# Shaping a minibinder against a host attachment protein

The target was a host attachment protein from Paracoccaceae, or possibly one domain of it. The site comprised a strand, neighbouring helices and their connecting loops, and it mixed hydrophobic side chains with charged ones, notably arginines.

Target sequence: MVREGMKTRRNMILVAAERDLRLLVADGSDEPIKELRHVRAADLDRAASDGLRLGRFPKLIADFVESEWRKGGYDRLTLVAGAQMLRDMRQELPDRLRDRIAAVLDREMIDRPLRDIAGQLRAVHAI

Starting minibinder, 81 residues: QRFTLRDDDAAALLPPAARARLTEDRVIERLIFLFRFDDDEIARLDARVIGVSKLDGEYYASVLVRDRRTGDEKTFAMPIQ

Co-folded model of the target and the binder:
């Protein structure tokens, strides 16, 4: 019998802050976490950096996440952000992605090295 | 049909003061805050503490919640210091 859970559990990990986000991926418990993208608000095509308000950047993040979700065969979404950003992103995510949120860590970690983020996520069983 | 919290393994891993802050009311507050569950959704959840960690000197509980009606599961970490 082929065990499909062993082959792929692609976890999209979104680390977000006020003006930037980092997209990480975990391809299973034994694989190292990789950083695919580090995107600043000024880099997103659909928004001017000076138009950034609290509600607008979460919308841009939600659109970015939906676009990347379609590309990568992800099973789970893990969110890492301060509490207010988490709330704002959840309001903007479509229901189908909200349903895929399998783990949340409400810490401001945008400026942490990848190894620290990965270590904390594993320590709290978020991945 | 009401919210439940099981903290079986957490009791052995936490200082008493931190353990005292790991209450149903705090977990419910976190669930509403993080996921915007309404009262009916909360009432369907079984929560279990599945791990404890110390991050940057602060204790965190890892909580798994399961919706009894759908079987859906989510995990989150909450500070408990």
């Amino acid at each position: 019998m082929v065990r499909e859970g062993m082959k792929t559990r692609r976890n999209m990990i979104l680390v977000a802050a006020e003006r930037d986000l980092r997209l990480l991926v975990a391809d299973g418990s034994d694989e190292p976490i990789k950083e695919l993208r580090h995107v600043r608000a000024a880099d997103l095509d659909r928004a001017a950096s000076d138009g950034l308000r609290l509600g607008r950047f979460p919308k841009l993040i939600a659109d970015f996440v939906e676009s990347e979700w379609r590309k990568g065969g992800y099973d789970r979404l893990t969110l890492v952000a301060g509490a207010q950003m988490l709330r704002d992103m959840r309001q903007e995510l479509p229901d189908r992605l909200r349903d895929r949120i399998a783990a949340v860590l409400d810490r401001e970690m945008i400026d942490r090295p990848l190894r620290d983020i990965a270590g904390q996520l594993r320590a709290v069983h978020a991945i | 049909q009401r919210f439940t919290l099981r903290d079986d393994d957490a009791a052995a891993l936490l200082p008493p003061a931190a353990r005292a802050r790991l209450t149903e009311d705090r977990v419910i507050e976190r669930l509403i805050f993080l996921f915007r569950f309404d009262d009916d959704e909360i009432a369907r959840l079984d929560a279990r503490v599945i791990g404890v960690s110390k991050l940057d000197g602060e204790y965190y509980a890892s909580v798994l919640v399961r919706d009894r009606r759908t079987g859906d599961e989510k995990t989150f970490a909450m500070p408990i210091q």

All structures and binding effects described here were computed from modelled interfaces rather than measured. Each new design was made from the best one so far, called the working design, and compared with it.

## Helix 3 and the following loop

The first design changed binder leucine 34 to phenylalanine and methionine 78 to arginine. Leu34 had packed on target Val104 and hydrogen-bonded through its backbone to Arg90, while Met78 had no steady contact. Predicted binding was weaker, and neither edit was kept. Phe34 lay against target Leu86 and Val104, and Arg78 reached target Asp106, but the bond to Arg90 and a salt bridge from binder Glu58 to target Arg107 disappeared. The bulkier side chains may have disturbed the fit.

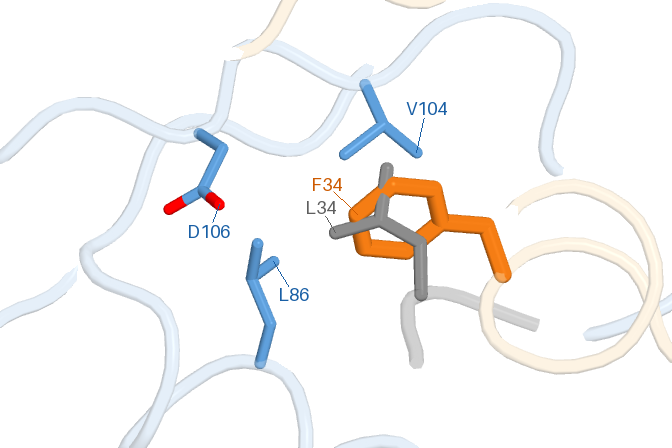
Leucine 34 to phenylalanine near target Leu86, Val104 and Asp106, with the old side chain gray, the new one orange and target residues blue. Each close-up shows one of several predicted models, with close polar atoms joined by dashes; some don't hold up in repeat predictions, and the text doesn't count them.

In the loop after helix 3, binder arginine 36 was changed to glycine. The arginine had rested against target Arg90 and Gln91. This edit strengthened predicted binding and entered the working design. Gly36 only grazed Arg90, so the gain probably came from separating positive charges, which outweighed the lost packing.

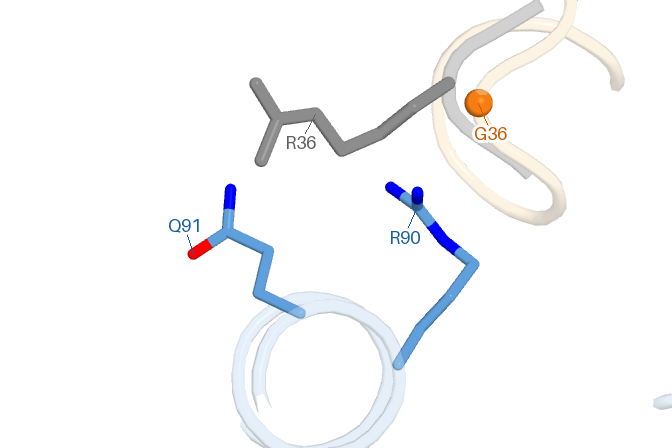
Arginine 36 to glycine, with target Arg90 and Gln91.

## The sheet facing target Val104 and Val124

On strand 4, binder alanine 77 was changed to glycine. Its backbone had paired with target Val104, and it packed on Val124. Predicted binding became much weaker, so the alanine stayed. Gly77 scarcely reached either valine, and the backbone bond was gone. Glycine lacks a methyl group and favors strands poorly, so it probably loosened both packing and pairing.

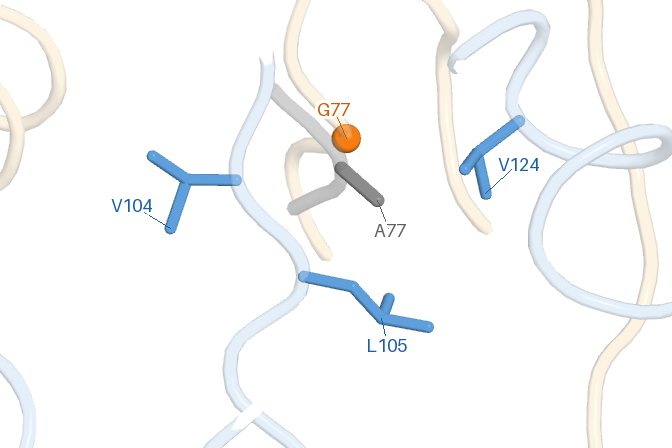
Alanine 77 to glycine, with target Val104, Leu105 and Val124.

The same contacts were at stake when alanine 77 was changed to leucine. The result was weaker predicted binding, and the edit was dropped. Leu77 kept the backbone bond and packed on target Leu105 and Val124, but binder Tyr60 and Ser62 lost their hydrogen bonds to target Arg107 and Val124, respectively. The space appeared to suit a methyl group, with a larger side chain displacing its neighbours.

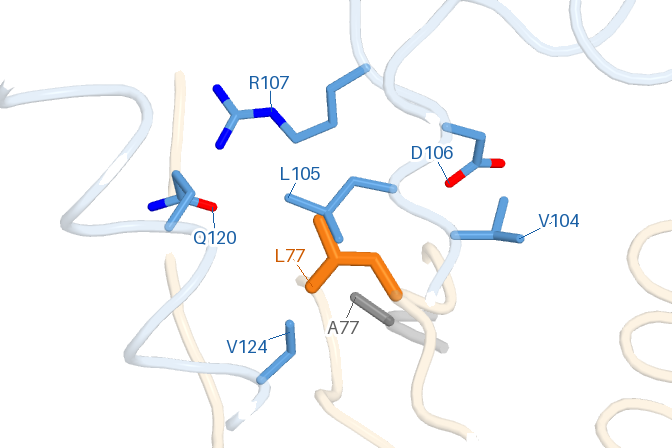
Alanine 77 to leucine, with target residues including Val104, Leu105, Arg107 and Val124.

Binder serine 53, which lay against target Ala123 from strand 2, was changed to isoleucine. Predicted binding weakened, and serine was retained. Ile53 packed on the same alanine and found no further partner. The contacts did not explain the loss.

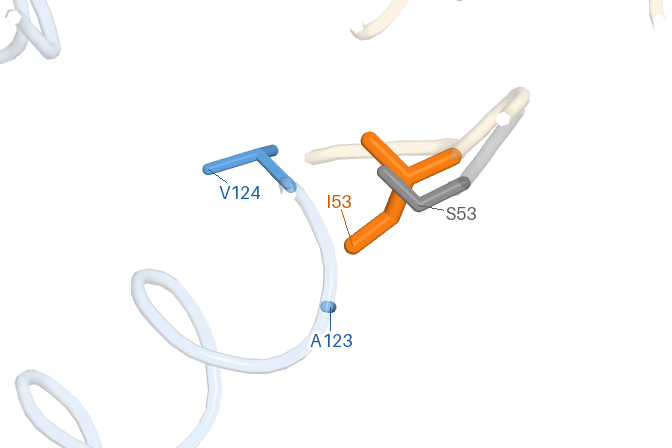
Serine 53 to isoleucine, with target Ala123 and Val124.

Strand 3 received two edits, glutamate 58 to tyrosine and serine 62 to valine. In the working design, Glu58 only brushed target Arg107, while Ser62 packed on target Val124 and hydrogen-bonded to its backbone. Predicted binding was essentially unchanged, and the pair was not adopted. Tyr58 made no lasting contact, and Val62 packed on target Val124 and His125 without the hydrogen bond. Added packing may have offset that loss.

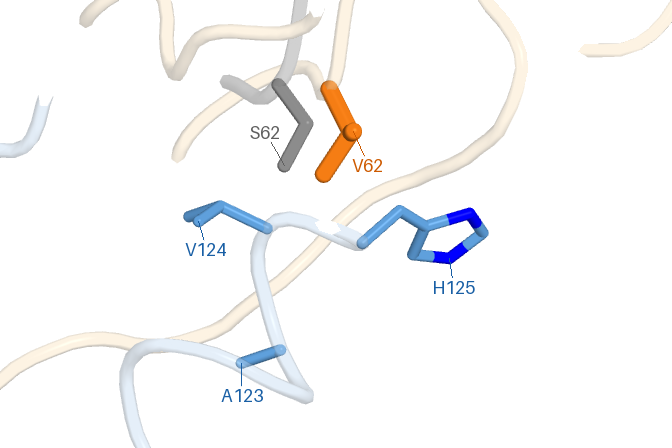
Serine 62 to valine, with target Ala123, Val124 and His125.

Another design changed binder arginine 30 to phenylalanine and serine 53 to alanine. Arg30 had formed a salt bridge with target Asp106, and Ser53 had touched target Ala123. Much weaker predicted binding ruled the pair out. Ala53 still packed on Ala123, whereas Phe30 hardly met Asp106. The missing salt bridge was a plausible cause, though removal of the serine hydroxyl could also have mattered.

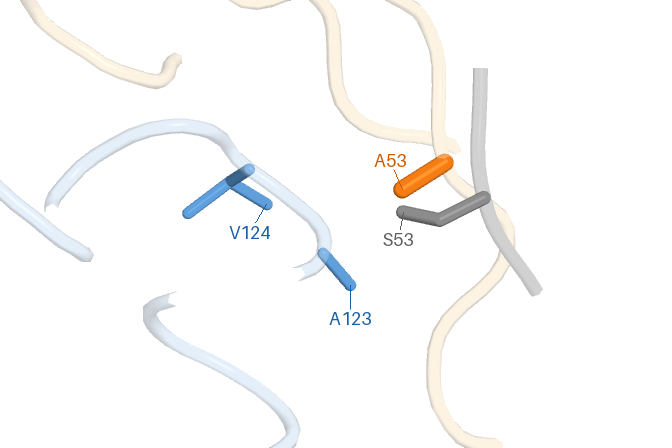
Serine 53 to alanine, with target Ala123 and Val124.

Next, binder serine 62 was changed to leucine, replacing the hydroxyl that bonded to the backbone of target Val124. Predicted binding was far weaker, and the edit was discarded. The complex could not be modelled with confidence, leaving no reliable contacts to inspect. Since valine had been tolerated in the earlier pair, leucine's longer reach was a likelier problem than the missing hydroxyl alone.

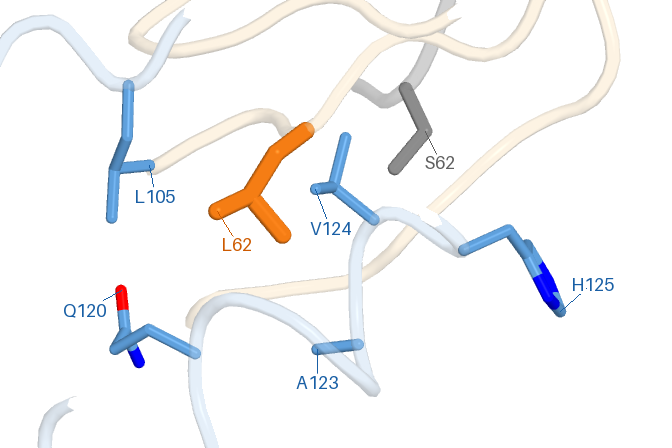
Serine 62 to leucine, with target Leu105, Gln120, Ala123, Val124 and His125.

## The surface from target Arg107 to His125

Binder tyrosine 60 was changed to glutamate, together with lysine 74 to tyrosine. Tyr60 had packed on and hydrogen-bonded to target Arg107. Lys74 had bonded to the backbone of target Ile101 and lain against Ala102. This design had much weaker predicted binding and was set aside. The binder settled in a different position, with Glu60 bonding to target His125 and Tyr74 lacking a steady partner. Removing anchors at separate parts of the site probably allowed the shift.

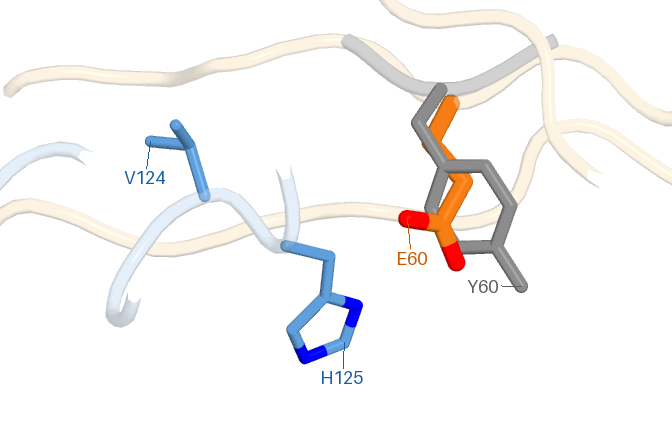
Tyrosine 60 to glutamate near target Val124 and His125, with the old binder superimposed on the new pose.

The following design changed binder leucine 55 to valine and threonine 75 to glutamine. Leu55 had packed on target Arg107 and Gln120. Thr75 had paired its backbone with target Ala102 and Val104 and touched His125. Predicted binding was again far weaker, and both edits were dropped. No dependable binding arrangement emerged. Valine may have been too short to replace leucine, but its effect could not be separated from the glutamine's.

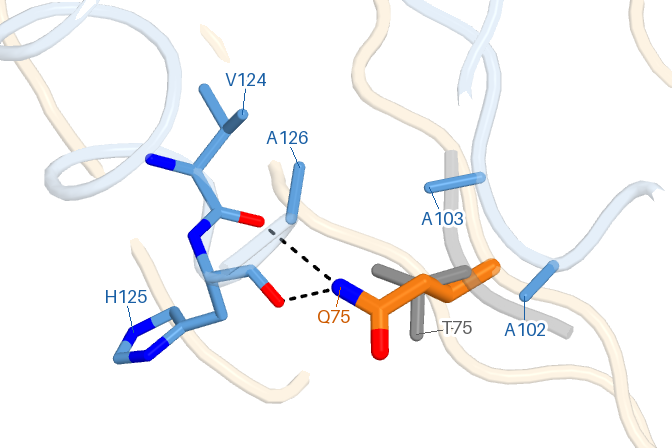
Threonine 75 to glutamine, with target Ala102, Ala103, Val124, His125 and Ala126.

Binder leucine 55, the packing partner of target Arg107 and Gln120, was then changed to histidine on its own. The edit greatly weakened predicted binding and was not kept. His55 hydrogen-bonded to both target residues, but binder Asp56 lost its salt bridges to target Arg107 and Arg112, and binder Tyr60 lost its bond to Arg107. Leucine's hydrophobic shape had probably held the arginine where these partners could reach it. New hydrogen bonds were no guarantee of improvement when they cost an existing network.

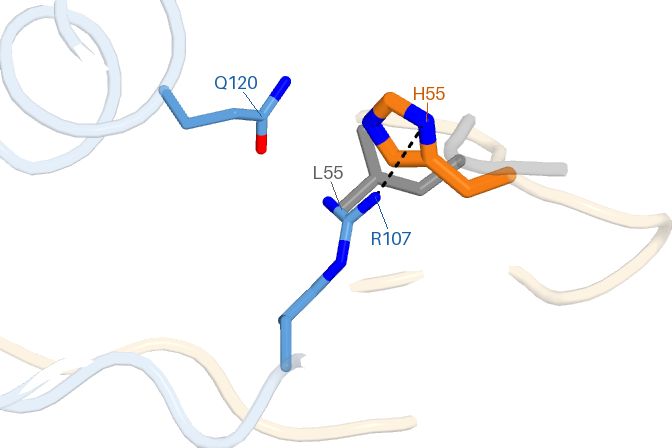
Leucine 55 to histidine near target Arg107 and Gln120, with the old binder superimposed on the new pose.

Binder aspartate 7 was changed to tyrosine, and serine 62 to threonine. Asp7, on strand 1, had no regular target contact, while Ser62 bonded to the backbone of target Val124. Predicted binding was stronger, and this became the working design. Thr62 preserved the bond and packed on target Val124 and His125, and binder Asp56 gained a hydrogen bond to target Gln120. Threonine plausibly combined serine's hydroxyl with valine's compact packing. Tyr7 made no steady contact, although an indirect contribution remained possible.

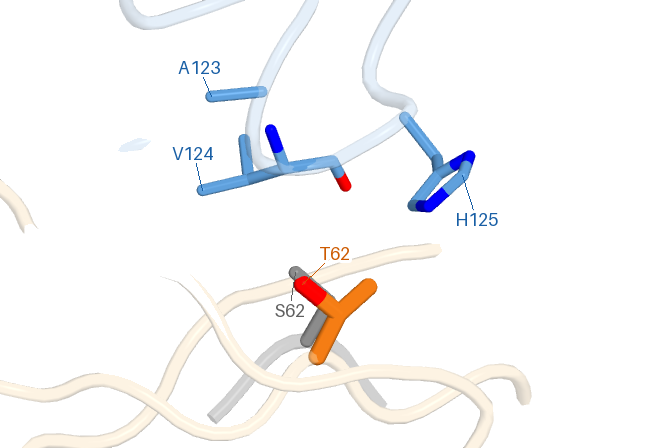
Serine 62 to threonine, with target Ala123, Val124 and His125.

The next edits were serine 53 to aspartate and glutamate 73 to threonine. Ser53 had packed on target Ala123, and Glu73 had only skimmed target Ala102. Predicted binding turned out much weaker, so the working design stood. Both replacements made only marginal contact. Binder Thr62 switched its hydrogen bond from target Val124 to Ala123, and Asp56 lost its bond to target Gln120. A negative charge near the backbone carbonyls of the target helix may have been unfavorable, though the edits were not separated.

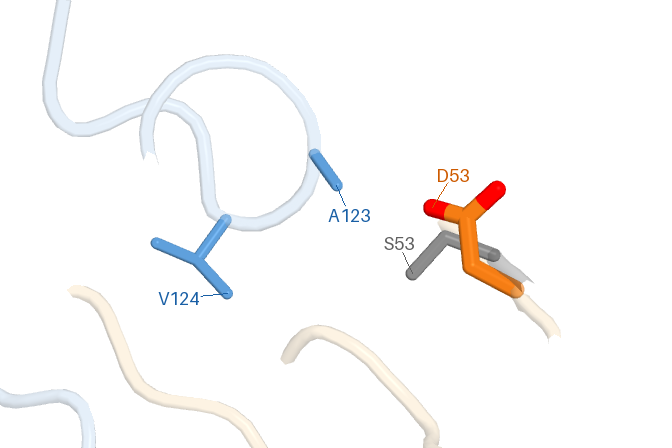
Serine 53 to aspartate, with target Ala123 and Val124.

Binder leucine 55 to valine was then combined with aspartate 56 to arginine. Leu55 had packed on target Arg107, Gln120 and Val124, while Asp56 had formed salt bridges with target Arg107 and Arg112 and bonded to Gln120. The pair left predicted binding far weaker and was rejected. Its placement on the target was too uncertain to interpret. Reversing a charge beside arginines would be expected to repel them, but the shorter side chain at 55 could have contributed.

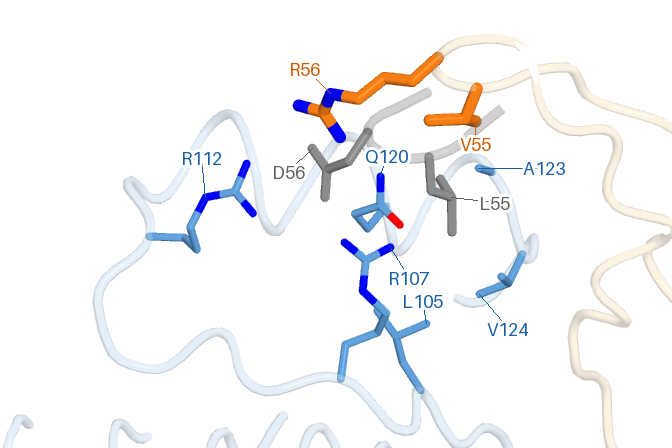
Leucine 55 to valine and aspartate 56 to arginine, with target residues including Arg107, Arg112, Gln120 and Val124.

## Helix 3 and strand 4 around target Asp106

Binder arginine 30 was changed to tyrosine, and threonine 75 to arginine. Arg30 had supplied the salt bridge to target Asp106, and Thr75 the backbone pairing with target Ala102 and Val104. Predicted binding stayed about the same, and neither edit was carried forward. Tyr30 hydrogen-bonded to Asp106. Arg75 maintained the pairing, packed on target Ala103 and bonded to the backbone of His125. These contacts may have compensated for the salt bridge, and backbone pairing evidently did not require threonine.

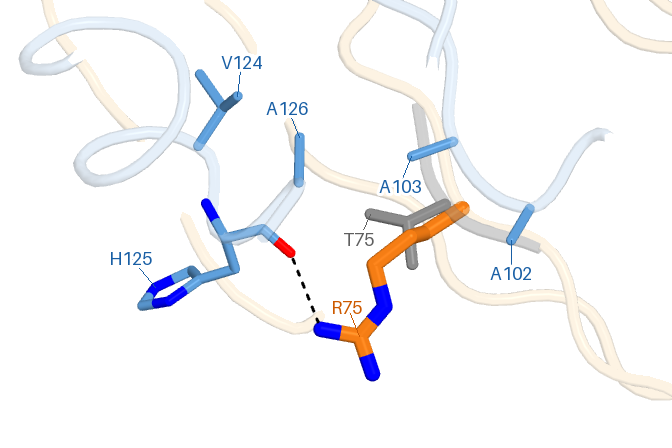
Threonine 75 to arginine, with target Ala102, Ala103, Val124, His125 and Ala126.

Binder isoleucine 32, at the fringe of target Arg90, was changed to glutamate. There was no appreciable change in predicted binding, and isoleucine remained. Glu32 was similarly peripheral and formed no salt bridge, probably because it lay too far from the arginine.

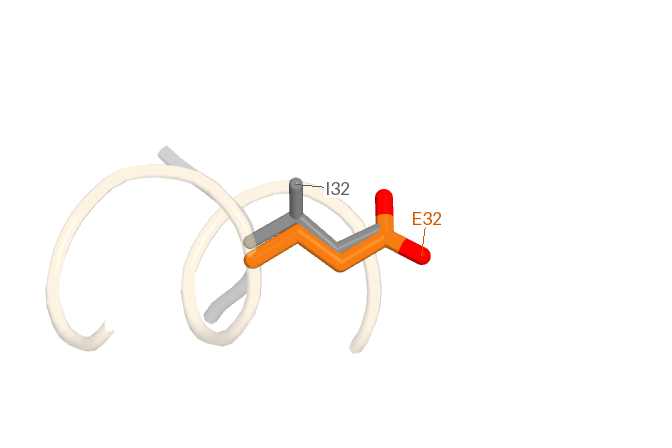
Isoleucine 32 to glutamate, with no target residue close enough to be drawn.

Two helix edits followed, isoleucine 32 to alanine and leucine 34 to alanine. Ile32 had only grazed target Arg90, while Leu34 had bonded to it through the backbone and packed on target Val104 and Asp106. Stronger predicted binding made this the new working design. Both alanines touched the target only lightly, but new contacts appeared elsewhere. Binder Ser53 bonded to the backbone of target Ala123, the backbone of binder Leu55 bonded to target Arg107, and binder Tyr60 packed on target Leu105. Less bulk on the helix may have let the sheet settle more closely, though neither alanine could be credited alone.

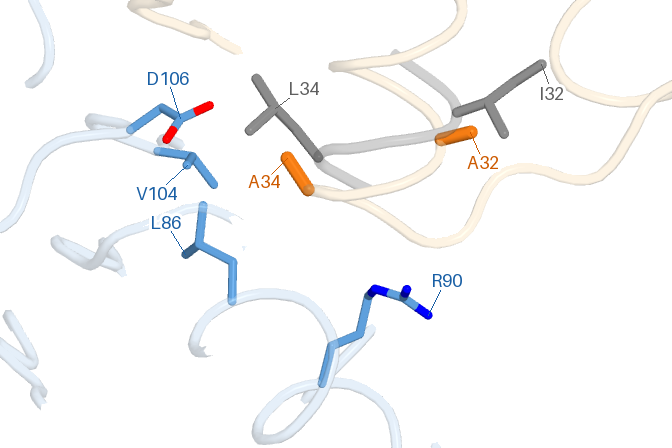
Leucine 34 to alanine and isoleucine 32 to alanine, with target Leu86, Arg90, Val104 and Asp106.

Binder phenylalanine 33 was changed to tyrosine, along with proline 79 to arginine. Phe33 had packed on target Ala83 and Arg87 and bonded through its backbone to Arg90, while Pro79 had rested on target Asp106. Predicted binding was weaker, and the pair was dropped. Tyr33 kept those contacts and added a bond to the backbone of Ala83. Arg79, however, hardly reached Asp106, and binder Asp56 lost its bond to target Gln120. Losing proline's packing and rigidity may have outweighed the added bond.

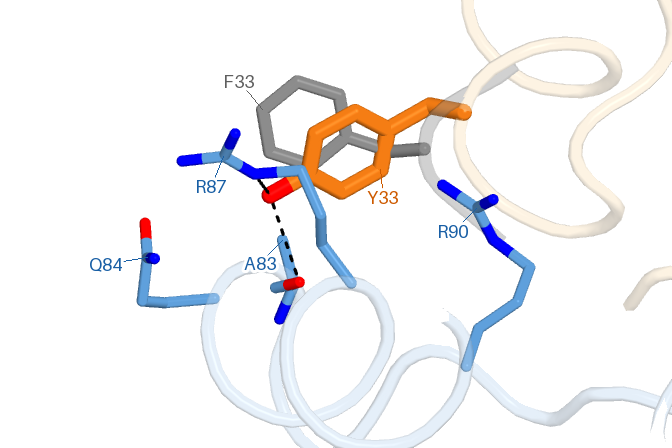
Phenylalanine 33 to tyrosine, with target Ala83, Gln84, Arg87 and Arg90.

Binder arginine 30 to methionine was paired with alanine 32 to glutamate. Arg30 had bridged to target Asp106, and Ala32 had sat at the margin of target Arg90. The design showed weaker predicted binding and was not adopted. Both new side chains made only faint contact. Because glutamate 32 had been neutral in an earlier background, the loss of a polar partner for Asp106 was the likelier cause.

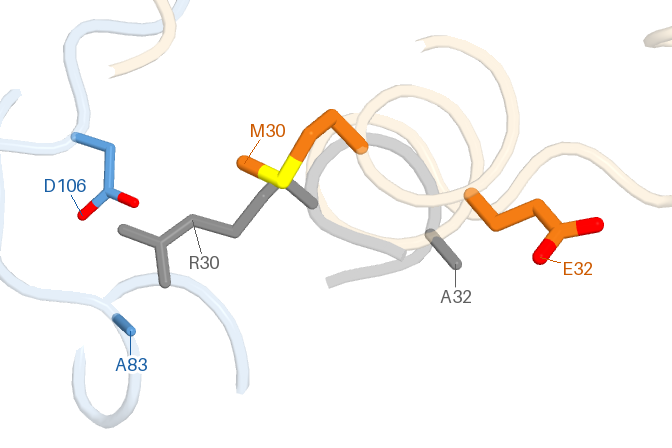
Arginine 30 to methionine and alanine 32 to glutamate, with target Ala83 and Asp106.

## The interface as a whole

The best design carried aspartate 7 to tyrosine, isoleucine 32 to alanine, leucine 34 to alanine, arginine 36 to glycine and serine 62 to threonine. Its predicted binding was much stronger than that of the starting design, and its interface was modelled with confidence.

Final sequence: QRFTLRYDDAAALLPPAARARLTEDRVIERLAFAFGFDDDEIARLDARVIGVSKLDGEYYATVLVRDRRTGDEKTFAMPIQ

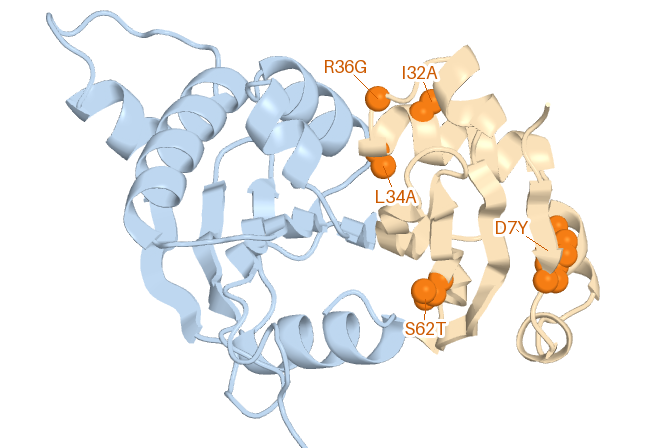
The whole final complex, with the target pale blue, the binder pale orange and side chains that differ from the start shown as orange spheres.

The predictions favored a binder whose strand 4 paired with target Ala102, Val104 and Asp106 through the backbones of positions 75 and 77. Alanine suited 77 better than glycine or leucine, and the best design kept Lys74 and Pro79 on either side. Around target Arg107, it retained hydrophobic Leu55, acidic Asp56 and Glu58, and aromatic Tyr60, with Asp56 also reaching target Arg112. Near target Ala123 and Val124, small hydroxyl-bearing side chains were favored, serine at binder position 53 and threonine at 62.

On helix 3, the predictions favored a polar partner for target Asp106 at position 30, preferably the original arginine. Binder Phe33 and Phe35 supplied packing, and alanines at 32 and 34 did well together. The features to avoid were a positive charge at 36 beside target Arg90, extra bulk at 53, 62 or 77, and edits that disrupted the network around target Arg107, even when they added hydrogen bonds of their own.